# Designing a minibinder against 5-formyltetrahydrofolate cyclo-ligase

The target was 5-formyltetrahydrofolate cyclo-ligase from Actinomycetes.

Target sequence: MSTQARVLPDTSSLAASDAKEQLRQVLRRHRATHHRHPEHGHNSTCQQLTAHILQAIAGMSTVAAYVSVSHEPCTRLLLEQLEGTGTAVLLPVLGPQLTRSWGYFRGVADLAERSPGRPPEPSGEVLPATAIADAEAVIVPALAVDRSGRRLGQGGGWYDRVLPLRRRGTPIFAVVHDDELVTQPLPGQPHDAPVDAVITPDEWFLLEGSAFAGGAADHHRD

Starting binder: MRYRRHLRGLTDEKLEAFAKQISEVMDALARLIEKRGEEGSWPWFYNAASERHALVLEELERRRR

Computed backbone of the complex, before any changes:
Amino acid sequence: MSTQARVLPDTSSLAASDAKEQLRQVLRRHRATHHRHPEHGHNSTCQQLTAHILQAIAGMSTVAAYVSVSHEPCTRLLLEQLEGTGTAVLLPVLGPQLTRSWGYFRGVADLAERSPGRPPEPSGEVLPATAIADAEAVIVPALAVDRSGRRLGQGGGWYDRVLPLRRRGTPIFAVVHDDELVTQPLPGQPHDAPVDAVITPDEWFLLEGSAFAGGAADHHRD
Amino acid sequence: MRYRRHLRGLTDEKLEAFAKQISEVMDALARLIEKRGEEGSWPWFYNAASERHALVLEELERRRR
Repeated sequence: MSTQARVLPDTSSLAASDAKEQLRQVLRRHRATHHRHPEHGHNSTCQQLTAHILQAIAGMSTVAAYVSVSHEPCTRLLLEQLEGTGTAVLLPVLGPQLTRSWGYFRGVADLAERSPGRPPEPSGEVLPATAIADAEAVIVPALAVDRSGRRLGQGGGWYDRVLPLRRRGTPIFAVVHDDELVTQPLPGQPHDAPVDAVITPDEWFLLEGSAFAGGAADHHRD
Repeated sequence: MRYRRHLRGLTDEKLEAFAKQISEVMDALARLIEKRGEEGSWPWFYNAASERHALVLEELERRRR
């Protein structure tokens, strides 16, 4: 049973940065009231989401992912199930002088919260932003994704800065709640890397505009 | 080359489990393709998993020589 896509306010009269911020506020407010993390264990929604992500990344040697916080779709069970497997996981780490960095996931027990409101981080070596090039797929958070693959993030610009550093041909998988694959176009920049697939608890698939959809990936590899 | 190097770094136990995990996902994806008849979506994921599975089996075979 699929949840209806969320209808967003019309922001077409606003400058792109103002439109993005208004949409972020609406989406965060909706999450806070409708998409709460359970107090006890992982619910069926988290299990469904995890199964979909595992199917999408099956057999990959390295993936870049993230530790879910607040009202985000749950990635905690995914990380539990990847612990000790054949797939290495790069996680965001805030490096020296607030640089955008990575660290390899070492296990759920190793993750530690360094700042309130920021995701827990693995211990160990702090890797440069370019380490994302090791990933065979990049799993990214988003507040919403539209059908063309535009992604609305939290506004910190982290993924906009690191996604261009991925190896050419590496797909981007966005994780959103069931009602956050929206039918209305999201504001975007011409240089933003579009997401290739959307993964929700209810469903997951390559977006039609993806370079990988319908075999188009072979035509875009140079 | 990078992927094969990664596989060579896994213990025999991890590599066998990896092969099993990929095979189980391929079976699940095949059922989705049969049920839904998807074009350009599930076959892509299936083919990607299948390519990796073949490399895992190749490494397991290499270790048995």

Every structure and every effect on binding described here was predicted by computation, and none was measured.

## The binder's contacts near target G59 and W204

Round 1 replaced F with Q at binder position 18 and L with Y at position 29. The variant ranked far lower than its parent, the starting design. In helix 2, F18 had rested against target G59 and G86, and L29 against target W204. The variant could not be placed reliably, so neither replacement could be blamed alone.

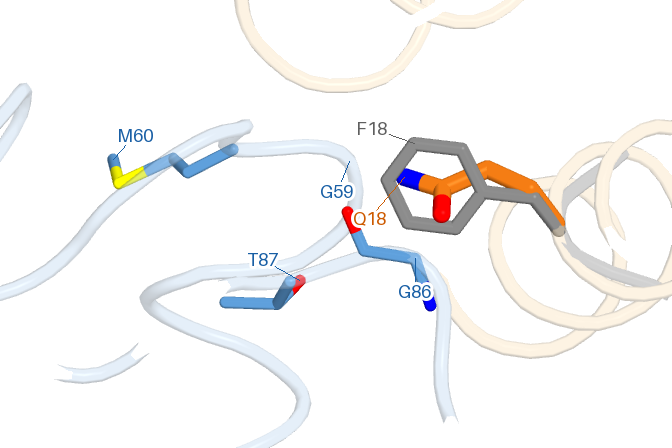
F to Q at position 18, overlaid on the parent's pose near target G59 and G86, with the old side chain gray, the new one orange and target residues blue. In every panel, a dashed line is a polar contact in that particular model; the text counts only contacts that most of the models share.

Round 2 made three replacements: H to Q at position 6, F to V at position 18 and V to R at position 25. Predicted affinity was much lower. H6, in helix 1, had touched target S61 and hydrogen-bonded to the G86 backbone, while V25 lay against target Q55 and A58. A long, charged arginine may have been hard to fit there, but no trustworthy pose emerged to show it.

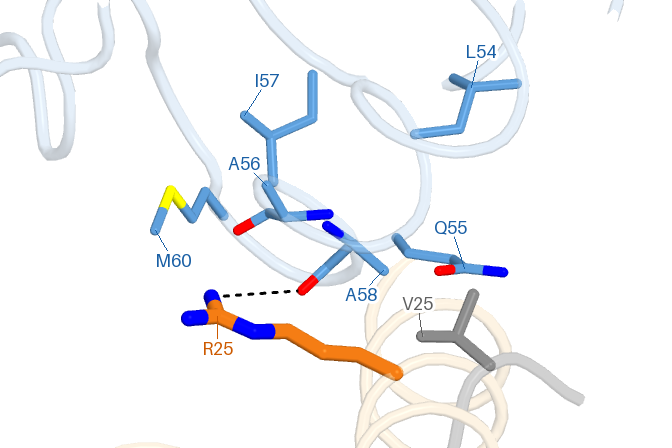
V to R at position 25, beside target Q55 and A58.

In round 3, H to Y at position 6 and W to M at position 42 gave a large predicted loss. The binding mode became uncertain. Tyrosine may not have reproduced the hydrogen bond of H6, and methionine lacked the broad ring that W42, in helix 3, had set against target W204.

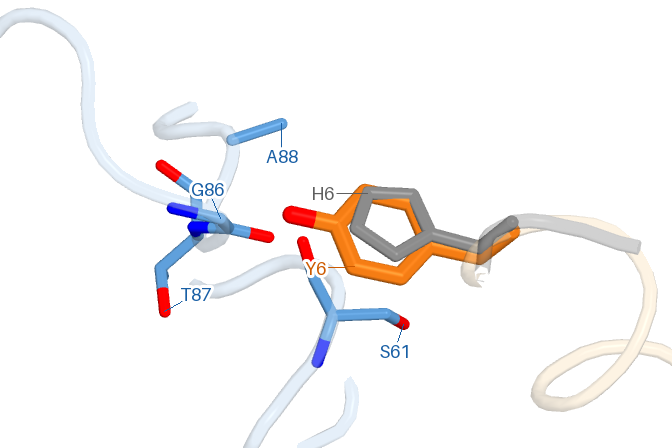
H to Y at position 6, overlaid on the parent's pose near target S61 and G86.

Round 4 brought A to H at position 49 and R to H at position 52, both in helix 3, and ranked about level with the parent. A49 had only grazed target A58, whereas H49 hydrogen-bonded to the backbone of A58 and G59. R52 had lain against target G59 and M60 and formed a salt bridge with E136; H52 still touched E136 and hydrogen-bonded to S61. The pose shifted, and the new bonds perhaps offset the lost salt bridge. The parent was kept.

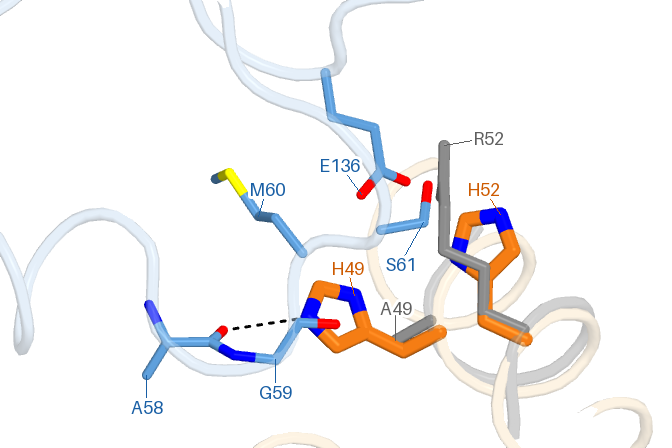
R to H at position 52 and A to H at position 49, near target A58, G59, S61 and E136, with the old binder overlaid on the new pose.

With L to K at position 32, round 5 ranked higher and supplied the new parent. L32, in helix 2, had made no lasting contact, and K32 only brushed target Q55 and W204. Lysine may suit a partly exposed edge better than leucine, though such light contacts explained little.

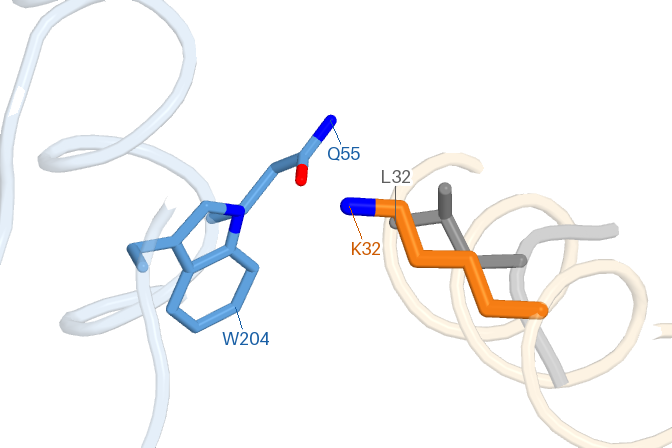
L to K at position 32, near target Q55 and W204.

## The binder's loop, helix 3 and the middle of helix 2

Round 6 combined S to I at position 41 with W to S at position 44, and ranked much worse. S41, in the loop before helix 3, had touched target F205 and hydrogen-bonded to the L206 backbone. W44 had nestled against target L206, F212 and G215. No dependable pose remained, plausibly because serine left a nonpolar patch uncovered or isoleucine strained the loop.

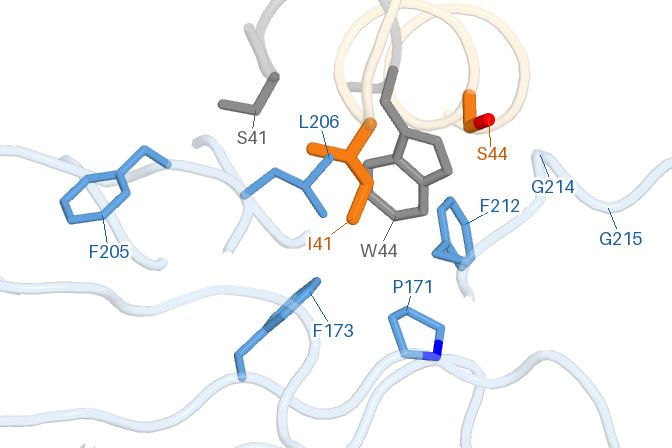
W to S at position 44 and S to I at position 41, near target F205, L206 and F212.

R to D at position 52, the only replacement in round 7, caused a large predicted loss. The variant found no settled position on the target. Aspartate would put a negative charge near target E136, where arginine had paired with it. Since histidine was tolerated in round 4, albeit alongside H49, repulsion seemed a likelier cause than the missing salt bridge alone.

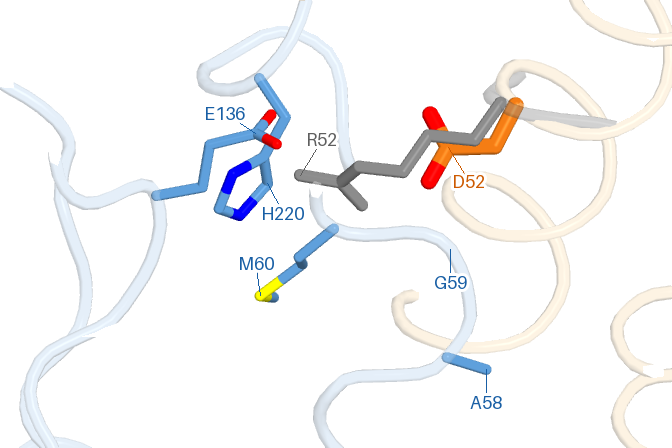
R to D at position 52, overlaid on the parent's pose near target M60 and E136.

Round 8 changed F to R at position 18, I to L at position 22 and S to G at position 41. Predicted affinity was higher, and all three were carried forward. R18 kept the contact of F18 with target G59 and added hydrogen bonds to its backbone and to T87. L22 reached target A58 as well as G59.

G41 barely met target L206, but binder G40 now made a backbone-to-backbone hydrogen bond with it, and W42 gained contact with target F205. H6 lost its bond to target G86. Glycine may have let the loop settle against the target, though the credit could not be divided.

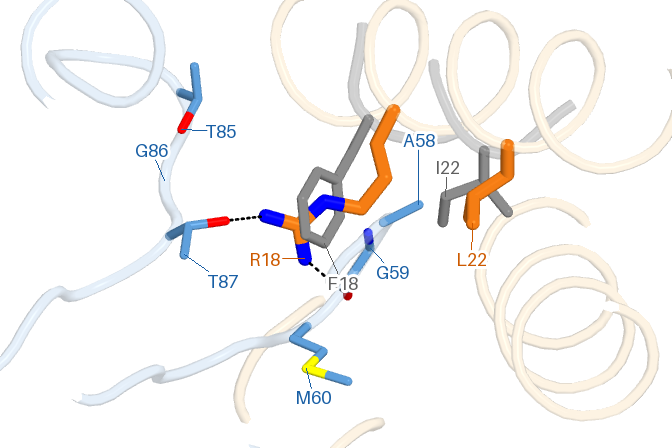
F to R at position 18 and I to L at position 22, near target A58, G59 and T87.

Round 9, with Y to F at position 3 and F to Y at position 45, ranked far lower. Y3, in helix 1, had hydrogen-bonded to the backbone of target G59, and F45 had sat among target A56, F173, W204 and L206. The variant had no credible pose. Removing a bonding hydroxyl at one site or burying a new one at the other could each have been costly.

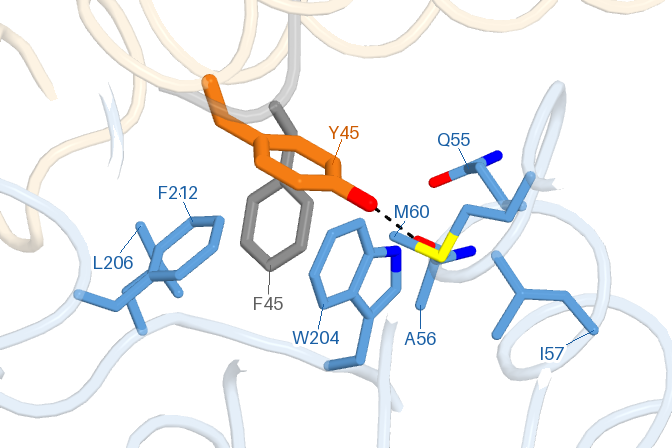
F to Y at position 45, near target A56, W204 and L206.

In round 10, G to E at position 40 alone made predicted affinity much lower. G40 had bonded to target L206 through its backbone, and the variant could not be positioned with any certainty. The loop probably needed the flexibility or small size of glycine to make that approach.

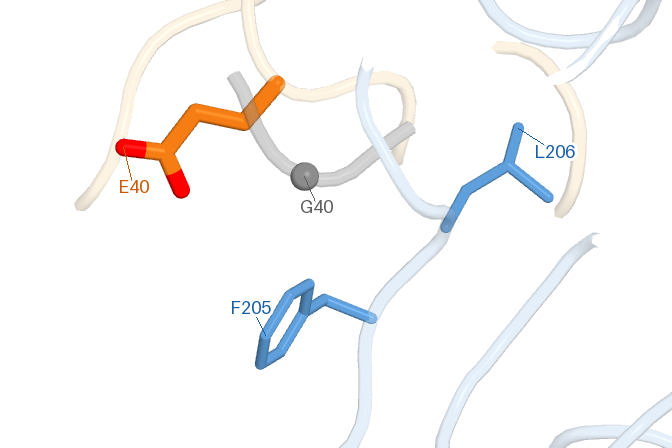
G to E at position 40, overlaid on the parent's pose beside target F205 and L206.

## The binder's three helices and the interface rim

Round 11 tried R to L at position 18, L to I at position 22 and W to H at position 42. It ranked far worse. The side chain of L18 could not make the hydrogen bonds of R18, and H42 offered less surface to target W204 and F205 than tryptophan had. With the pose unresolved, these remained inferences.

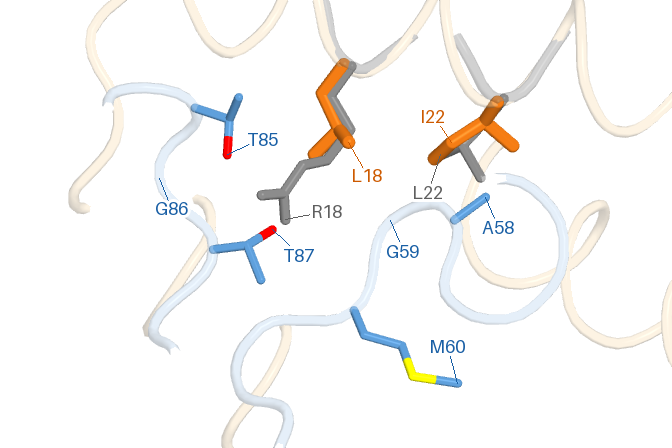
R to L at position 18 and L to I at position 22, overlaid on the parent's pose near target A58, G59 and T87.

A large predicted loss followed W to Y at position 44 and N to I at position 47 in round 12. W44 had spanned target P171, L206, F212, G215 and A216, hydrogen-bonding to the A216 backbone. N47, also in helix 3, had bonded to the backbone of target G215. No convincing complex formed, perhaps because tyrosine covered less surface and isoleucine had no polar group.

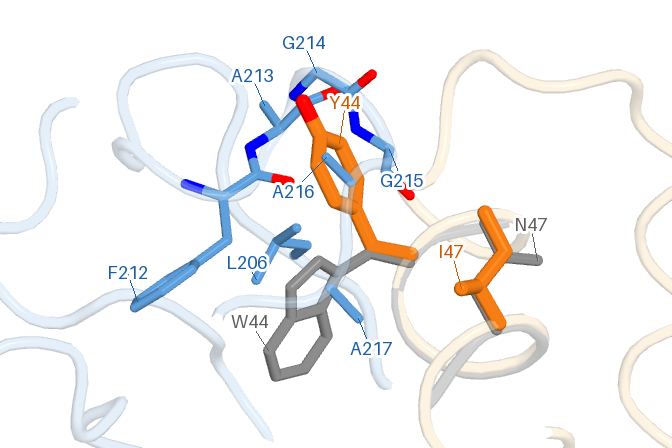
W to Y at position 44 and N to I at position 47, overlaid on the parent's pose near target F212, G215 and A216.

Round 13 paired R to M at position 2 with N to T at position 47 and ranked much lower. R2, in helix 1, had formed a salt bridge with target D134, despite the like charge of target R167 nearby. Methionine could not keep that bridge, and threonine may have been too short to reach target G215. The variant's placement was unreliable.

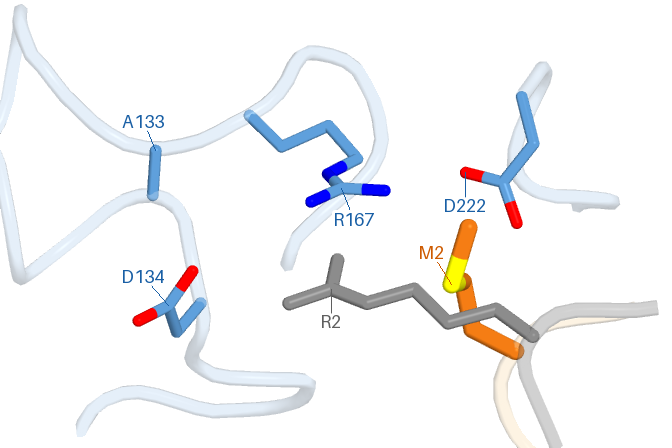
R to M at position 2, overlaid on the parent's pose near target D134 and R167.

Round 14 introduced Y to H at position 3, Q to I at position 21 and K to L at position 32, for a large predicted loss. H3 hydrogen-bonded to target S61 but gave up the contacts of Y3 with G59 and M60. In helix 2, I21 and L32 lost the faint contacts of their predecessors. H6 regained its bond to target G86, which evidently did not compensate. Position 32 had also reversed the gain of round 5.

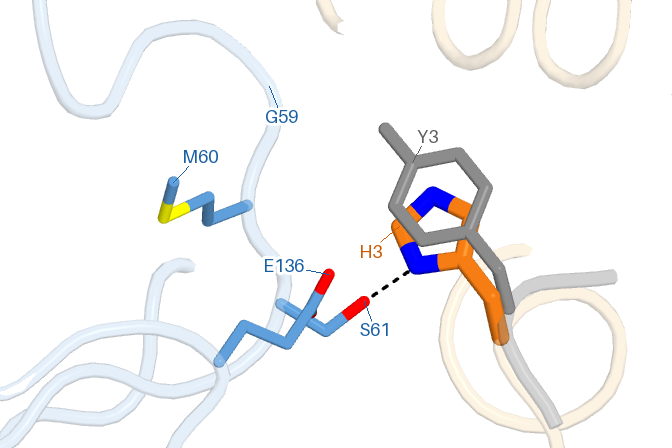
Y to H at position 3, near target G59, M60 and S61.

Round 15 replaced Q with H at position 21 and A with K at position 30. The variant ranked better, and both replacements were kept. Q21 had only skimmed target L54, A58 and G59, whereas H21 lay against L54 and A58 and hydrogen-bonded to the L54 backbone. Position 30, in helix 2, made no persistent contact before or after. H21 was thus the more visible explanation, although it was never tested alone.

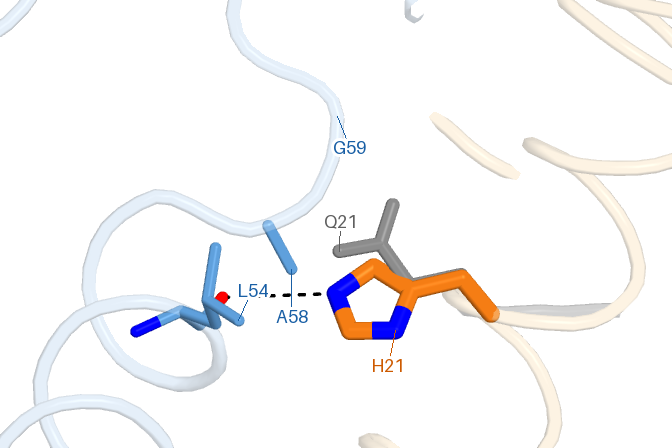
Q to H at position 21, near target L54, A58 and G59.

## The whole interface

The round 15 design was the best overall. It ranked far higher than the start and had a confidently predicted interface, carrying R18, H21, L22, K30, K32 and G41.

Final binder: MRYRRHLRGLTDEKLEARAKHLSEVMDALKRKIEKRGEEGGWPWFYNAASERHALVLEELERRRR

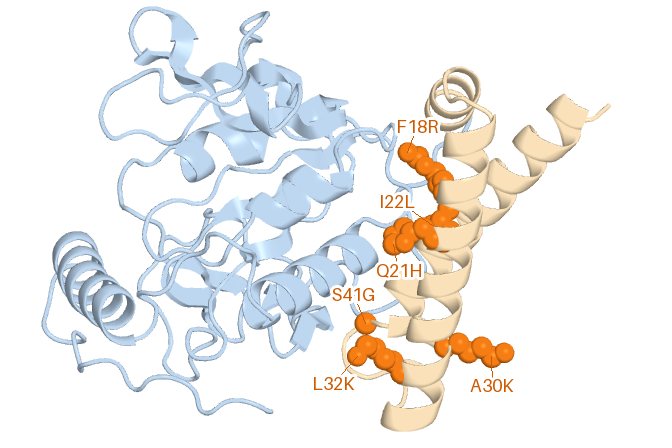
The final complex, with the target pale blue, the binder pale orange and the side chains that differ from the start as orange spheres.

The predictions favored large nonpolar side chains against target F173, W204, F205, L206 and F212, supplied by binder W42, W44 and F45, with L29 alongside. Around target L54 to G59, they favored side chains that both pack and hydrogen-bond to backbone, namely Y3, R18 and H21, next to the aliphatic L22 and V25. They also favored glycine at position 40 beside target L206, lysine over leucine at position 32, and arginines at positions 2 and 52 facing target D134 and E136.

The clearest things to avoid were acidic residues at binder positions 40 and 52. Shrinking the tryptophans, adding a hydroxyl to F45, or replacing Y3, H6 or N47 also accompanied large predicted losses, but only in combination with other replacements, so those cautions are less certain.